A lone tyrosine, set on a helix beside a lysine, marks one end of the binding site on this putative bacterial metallo-hydrolase. The rest of the site consists of leucine-rich strands and loops bearing several charged residues. The binder is a 68-residue minibinder.

Target sequence: MRILKDLYFYPWMSMQENNANTVFIDGPVPTLIDPGHSHLFNNVADGMLRDGIDPGRIKLVIFTHGHPDHVESTDRFDEKVLRAISKKEYLYLQEEGRELFVATGAQLPAKSFDLLLSEGSLTLGDKDLHVILTPGHSPGSICLYYPREKVLISGDTLFYLGVGRTDLPGGDLDQLGESIRRLSTLDIEYVIPGHGDLLKGRKAIEKNFQIILSEFFA

Starting binder sequence: GEIVDLTPLEDDENAKPKVEPLEPDDDDEDDPDAFIITNTYKVGGKTITKTYKFDKKGLRLIQKIVEN

All structures and changes in binding described here are computed from modelled interfaces, and none is measured. Each variant is built on and compared with the working design, the best one up to that point. Swaps always refer to binder residues.

## Variant 1: the N-terminal acids

E2->A/D5->R removes two acids from the binder's N-terminal loop. E2 only grazes target D114, while D5 forms a salt bridge with target K87. The variant is predicted to bind worse and is dropped. The model cannot place it reliably, so its contacts are unknown. An arginine facing K87 would plausibly turn attraction into repulsion, though the two swaps cannot be separated.

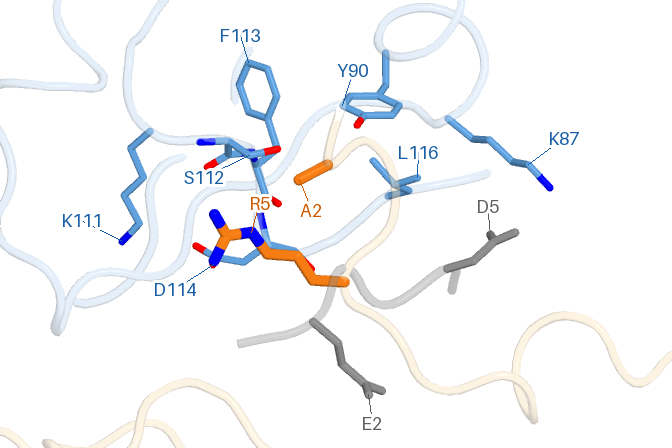
E2->A/D5->R overlaid on the earlier pose near target K87, Y90 and D114, with old side chains in gray, new ones in orange and target residues in blue. In every panel, a dashed line is a polar contact in that particular model; the text follows the consensus of the predictions, so the two can differ.

## Variant 2: positions 19 and 35

V19->A/F35->L shrinks two hydrophobic side chains. V19, in strand 1, touches target V29 and L124 and makes backbone hydrogen bonds with target T123 and G125. F35, in strand 2, lies against target V29 and K59. Predicted affinity is about the same, and the working design stays. L35 keeps those partners, but A19 loses its hold. The binder shifts so that strand 2 pairs with target T123, which may compensate.

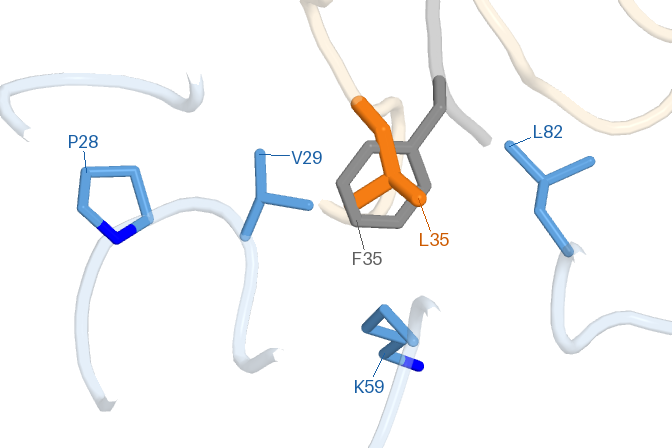
F35->L beside target P28, V29, K59 and L82.

## Variant 3: positions 5 and 35

D5->S/F35->E alters both the partner of target K87 and the ring resting on target V29 and K59. The modelled interaction gets much weaker, and the variant is discarded. No dependable pose emerges. Serine cannot form a salt bridge, and glutamate probably suits the nonpolar V29 poorly, so either swap could be responsible.

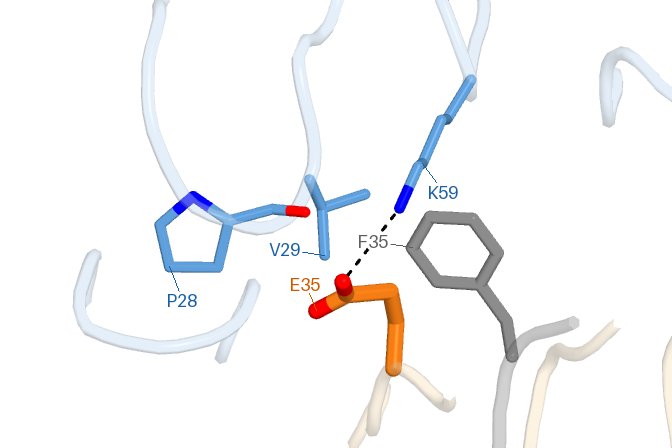
F35->E near target P28, V29 and K59.

## Variant 4: strands 3 and 4

F54->K/Q63->K introduces two lysines. F54 contacts target K80, V81 and L82, whereas Q63 has no lasting contact. The pair is predicted to strengthen binding and enters the working design. K54 still touches L82, while K63 stays off the interface. The binder moves, bringing F35 onto target L82 and I37 onto target L122 and L124, as P17 and K18 release target T123. Removing the ring may allow this new fit, but neither swap is tested alone.

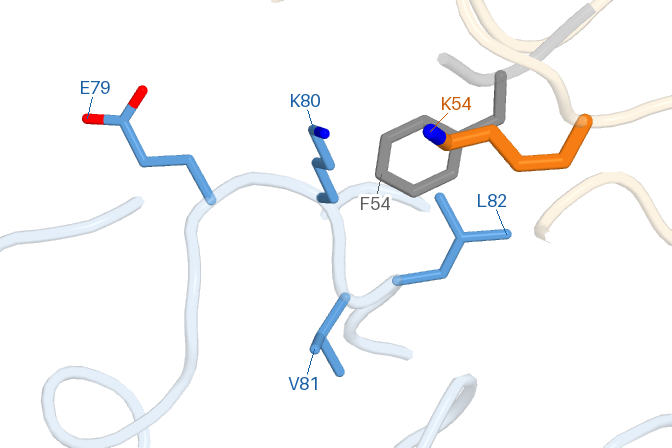
F54->K beside target E79, K80, V81 and L82.

## Variant 5: position 18

K18->R exchanges one positive side chain for another at a strand 1 position that now has no stable target contact. Predicted affinity increases, and R18 is carried forward. The arginine does not engage the target either. Elsewhere, binder L6 gains contact with target L116, and binder T7 loses its hydrogen bond to target S118. These changes do not clearly explain the gain.

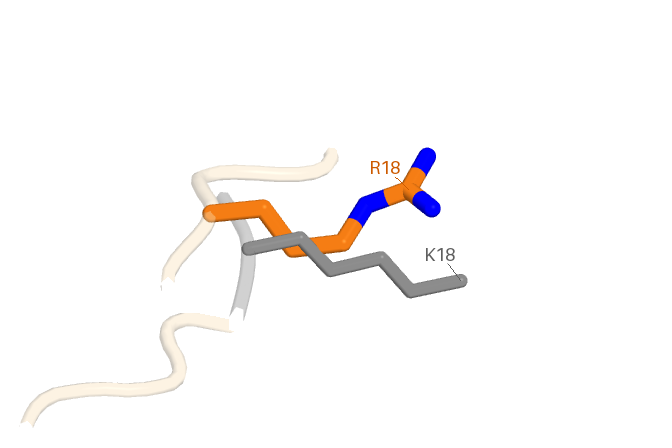
K18->R, with no target residue near enough to draw.

## Variant 6: positions 4 and 7

V4->I/T7->V makes the N-terminal loop more hydrophobic. V4 touches target L115 and makes backbone hydrogen bonds with target D114 and L116, while T7 brushes target K87 and S118. The modelled interaction gets weaker, so neither swap is kept. I4 preserves the valine's contacts and V7 settles against S118, but binder L6 loses its side-chain contact with L116. Extra bulk at position 4 or the missing hydroxyl at position 7 may disturb the loop's fit.

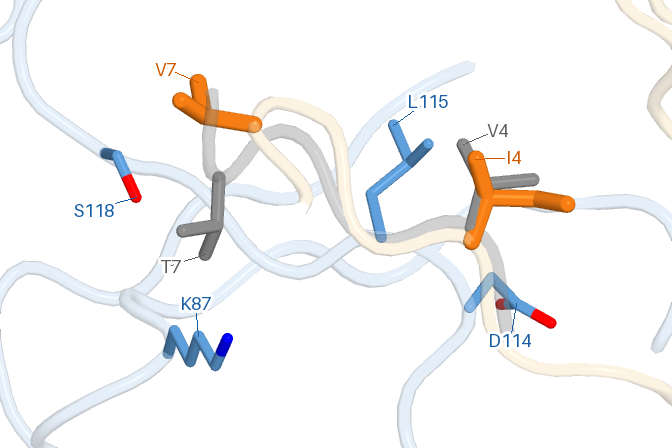
V4->I/T7->V alongside target K87, D114, L115 and S118.

## Variant 7: positions 40 and 59

T40->S/L59->W trims a strand 2 residue whose backbone bonds to target S121 and enlarges a strand 4 residue touching target L82. This variant is predicted to bind worse and is set aside. S40 retains the backbone bond. W59 keeps L82, reaches target L115 and hydrogen-bonds to the backbone of target D114, yet binder L6 again loses side-chain contact with target L116. The indole may crowd the N-terminal loop, although the serine could also contribute.

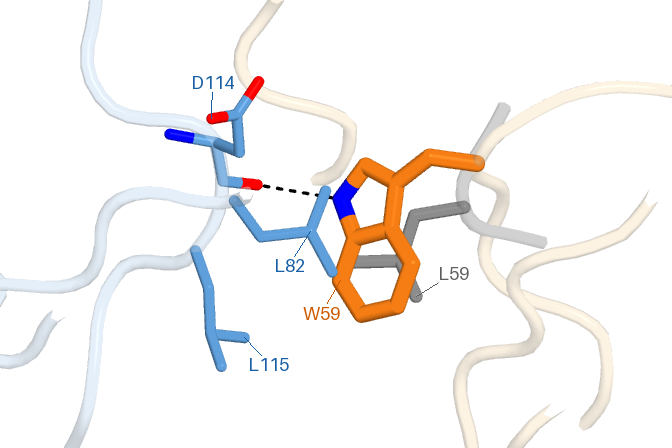
L59->W next to target L82, D114 and L115.

## Variant 8: position 8

P8->E replaces a loop proline that only skims target S118. Predicted affinity decreases, and the proline stays. E8 finds no consistent partner. Binder T7 moves against S118, while binder K54 loses a hydrogen bond to the backbone of target K80. Proline restricts backbone motion, so its value may lie in holding the loop's shape.

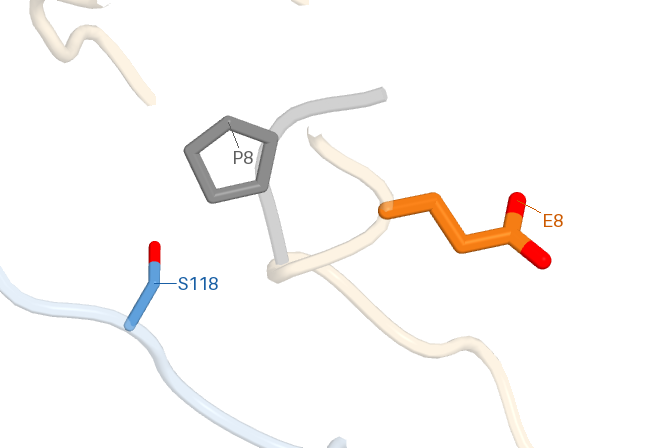
P8->E near target S118.

## Variant 9: positions 21 and 35

P21->I/F35->L changes a strand 1 proline, currently without a firm target contact, and the ring touching target V29, K59 and L82. The modelled interaction gets stronger, and both swaps join the working design.

The binder repositions, and I21 nestles against target V29, L122 and L124 while making backbone hydrogen bonds with target T123 and G125. This is much the role V19 had at the start, and V19 now pairs with target S121 and T123. L35 keeps V29 and K59 but leaves L82. Binder T7 gains target K87 and S118, and binder K16 reaches target E119. Unlike proline, isoleucine has a backbone NH for strand pairing, and its branched side chain suits the leucine patch. That is a plausible explanation, although the contribution of L35 is not isolated.

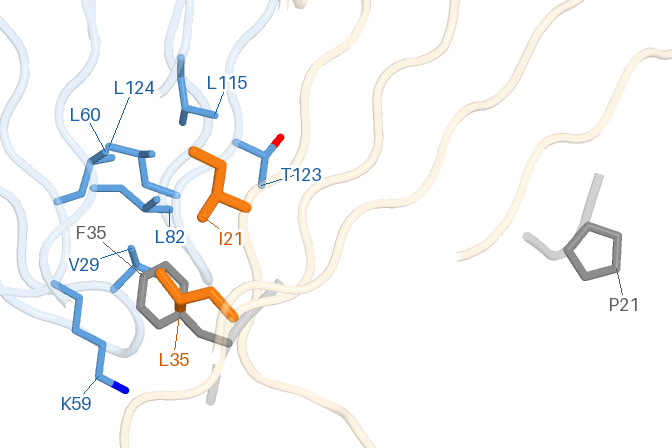
P21->I/F35->L, with the two binders superimposed, near target V29, K59, T123 and L124.

## Variant 10: position 33

D33->Q neutralizes a loop residue that forms a salt bridge with target K80. The swap is predicted to weaken binding and is not adopted. Q33 makes no lasting contact, and the binder slides into a pose where strand 2 pairs with target T123. The salt bridge from binder K16 to target E119 also disappears, suggesting that D33 helps hold the whole arrangement in place.

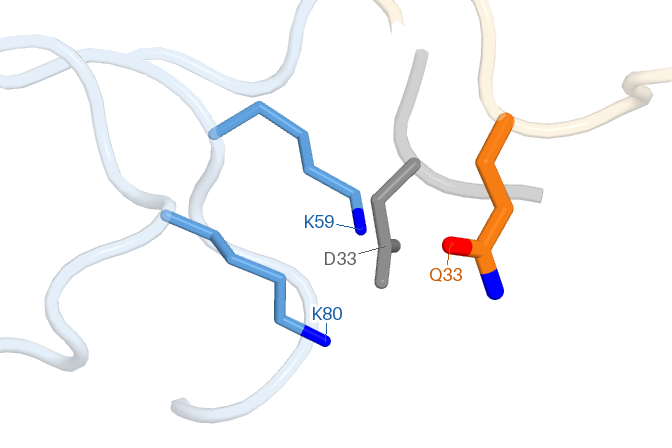
D33->Q near target K59 and K80.

## Variant 11: positions 18 and 32

R18->Y/P32->E replaces an arginine at the fringe of target S121 and a loop proline whose backbone accepts a hydrogen bond from target K59. Predicted affinity decreases, leaving the working design unchanged. Y18 does not engage the target, and E32 only grazes K59 despite its opposite charge. The proline may orient the backbone for that bond, though losing R18 could matter too.

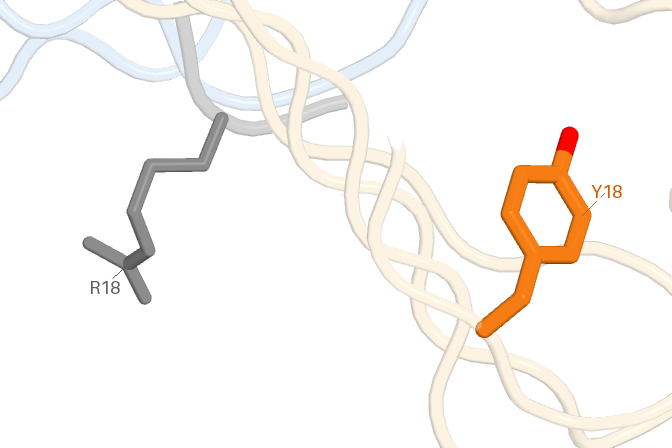
R18->Y, with the two binders superimposed and no target residue within drawing range.

## Variant 12: positions 5 and 6

D5->P/L6->F alters the acid paired with target K87 and a leucine that touches target L115 and bonds to the backbone of target L116. The variant is predicted to bind worse and is dropped. P5 lies against L116 with no salt bridge, and F6 keeps L115 but loses the backbone bond. Binder L9 reaches K87 instead, which apparently does not make up for the lost polar contacts.

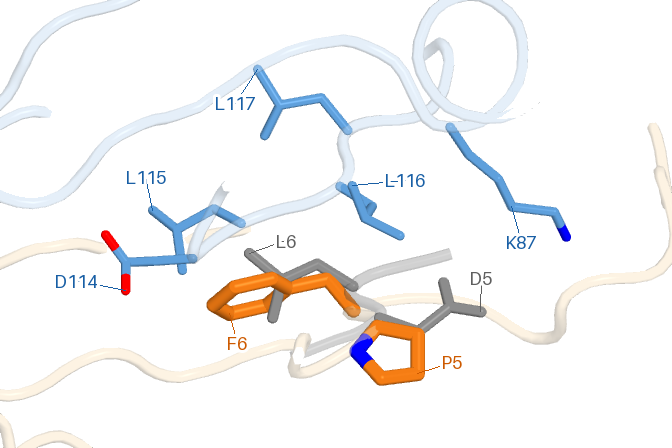
D5->P/L6->F beside target K87, L115 and L116.

## Variant 13: position 23

E23->D shortens a loop side chain that rests on target P28 and forms a salt bridge with target K59. Predicted affinity decreases sharply, so E23 is retained. D23 holds neither partner, and the binder shifts to the strand 2 pairing seen in variant 10. Since the charge is unchanged, the likely cause is reach: aspartate is one methylene shorter.

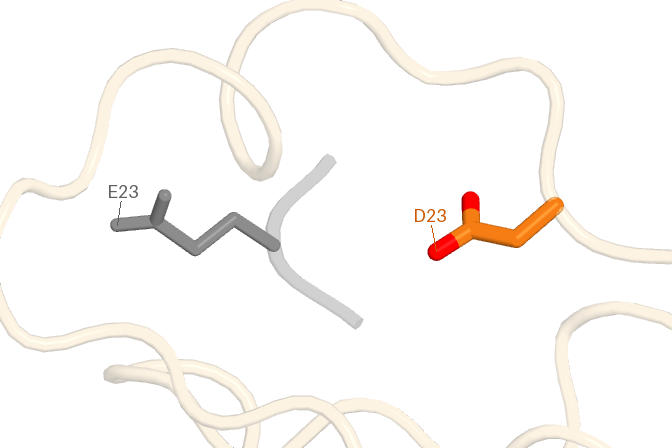
E23->D, with the two binders superimposed and no target residue close enough to show.

## Variant 14: position 37

I37->Y puts an aromatic ring at a strand 2 position touching target L82. The modelled interaction gets far weaker, and the isoleucine stays. Y37 contacts both L82 and target L115, but binder K54 ends up near the like-charged target R83, and the salt bridge from binder K16 to target E119 breaks. The ring is probably too bulky to fit without disturbing other contacts.

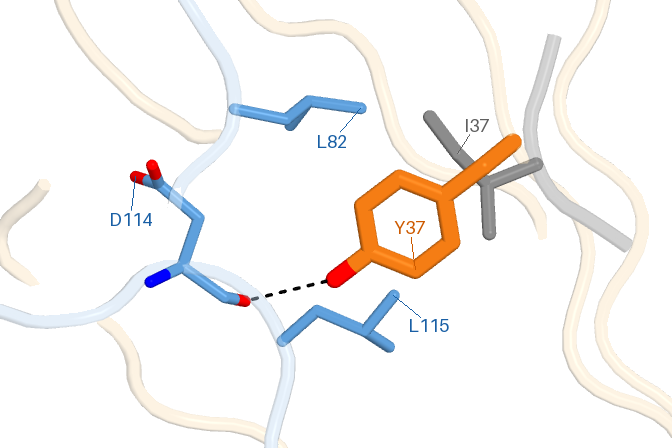
I37->Y against target L82, D114 and L115.

## Variant 15: positions 5 and 33

D5->Q/D33->Q neutralizes the acids paired with target K87 and K80. The combination is predicted to weaken binding greatly and is discarded. Q5 lies against target L116, and Q33 touches K80 without a salt bridge. The predicted loss exceeds that of D33->Q alone, which suggests that D5 makes its own contribution.

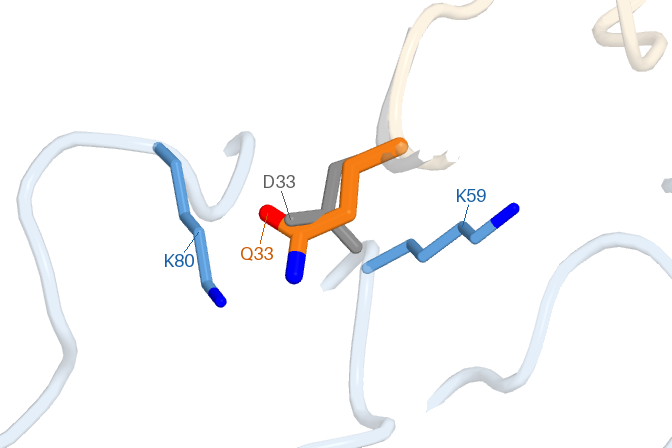
D33->Q beside target K59 and K80.

## Variant 16: positions 1 and 57

G1->N/K57->N changes two loop residues, neither in sustained contact with the target. Predicted affinity is essentially unchanged, and the working design stands. Neither asparagine finds a partner, consistent with both positions lying outside the interface.

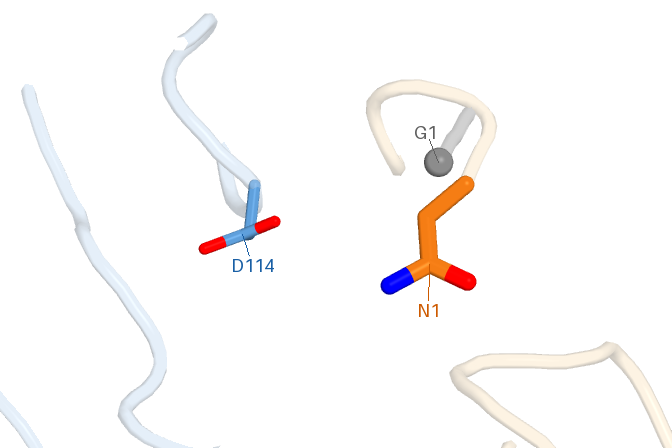
G1->N in the vicinity of target D114.

## What the predictions favor

The best design comes from variant 9 and carries K18->R/P21->I/F35->L/F54->K/Q63->K. It is predicted to bind far better than the starting binder, and its interface is modelled with confidence.

Final binder sequence: GEIVDLTPLEDDENAKPRVEILEPDDDDEDDPDALIITNTYKVGGKTITKTYKKDKKGLRLIKKIVEN

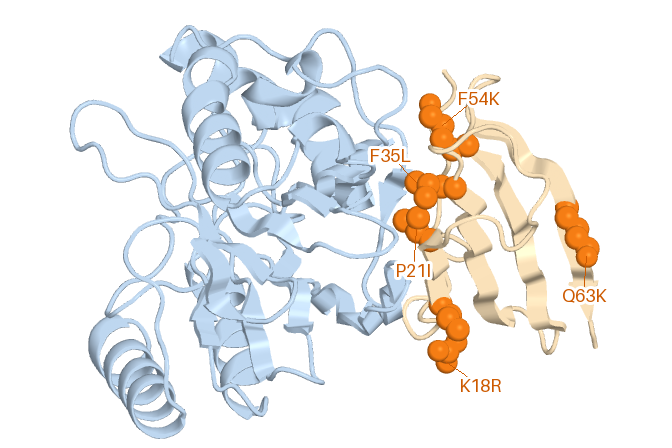
The final complex, with the target in pale blue, the binder in pale orange and side chains that differ from the start as orange spheres.

The predictions favor a binder that pairs its backbone with two stretches of the target. Binder V4 and L6 bond along target D114 to L116 and cover L115, with binder I3 against target Y90. Binder P17, V19 and I21 pair along target S121 to G125, where position 21 suits a branched hydrophobic residue with a free backbone NH. Medium-sized aliphatic side chains fit the neighboring surface, with binder L35 on target V29 and binder I37 on target L82.

Around this core, the model favors acids facing the target's lysines: aspartate at binder position 5 for K87, aspartate at 33 for K80, and the longer glutamate at 23 for K59. Binder K16 pairs with target E119, and binder K54 lies along target K80 and L82.

The changes to avoid are neutralizing those acids, shortening E23 and placing a large ring at position 37. Replacing P8 is also disfavored, as are, on the less certain evidence of paired swaps, replacing P32 and putting tryptophan at binder position 59. Added contacts from a larger side chain do not by themselves raise predicted affinity.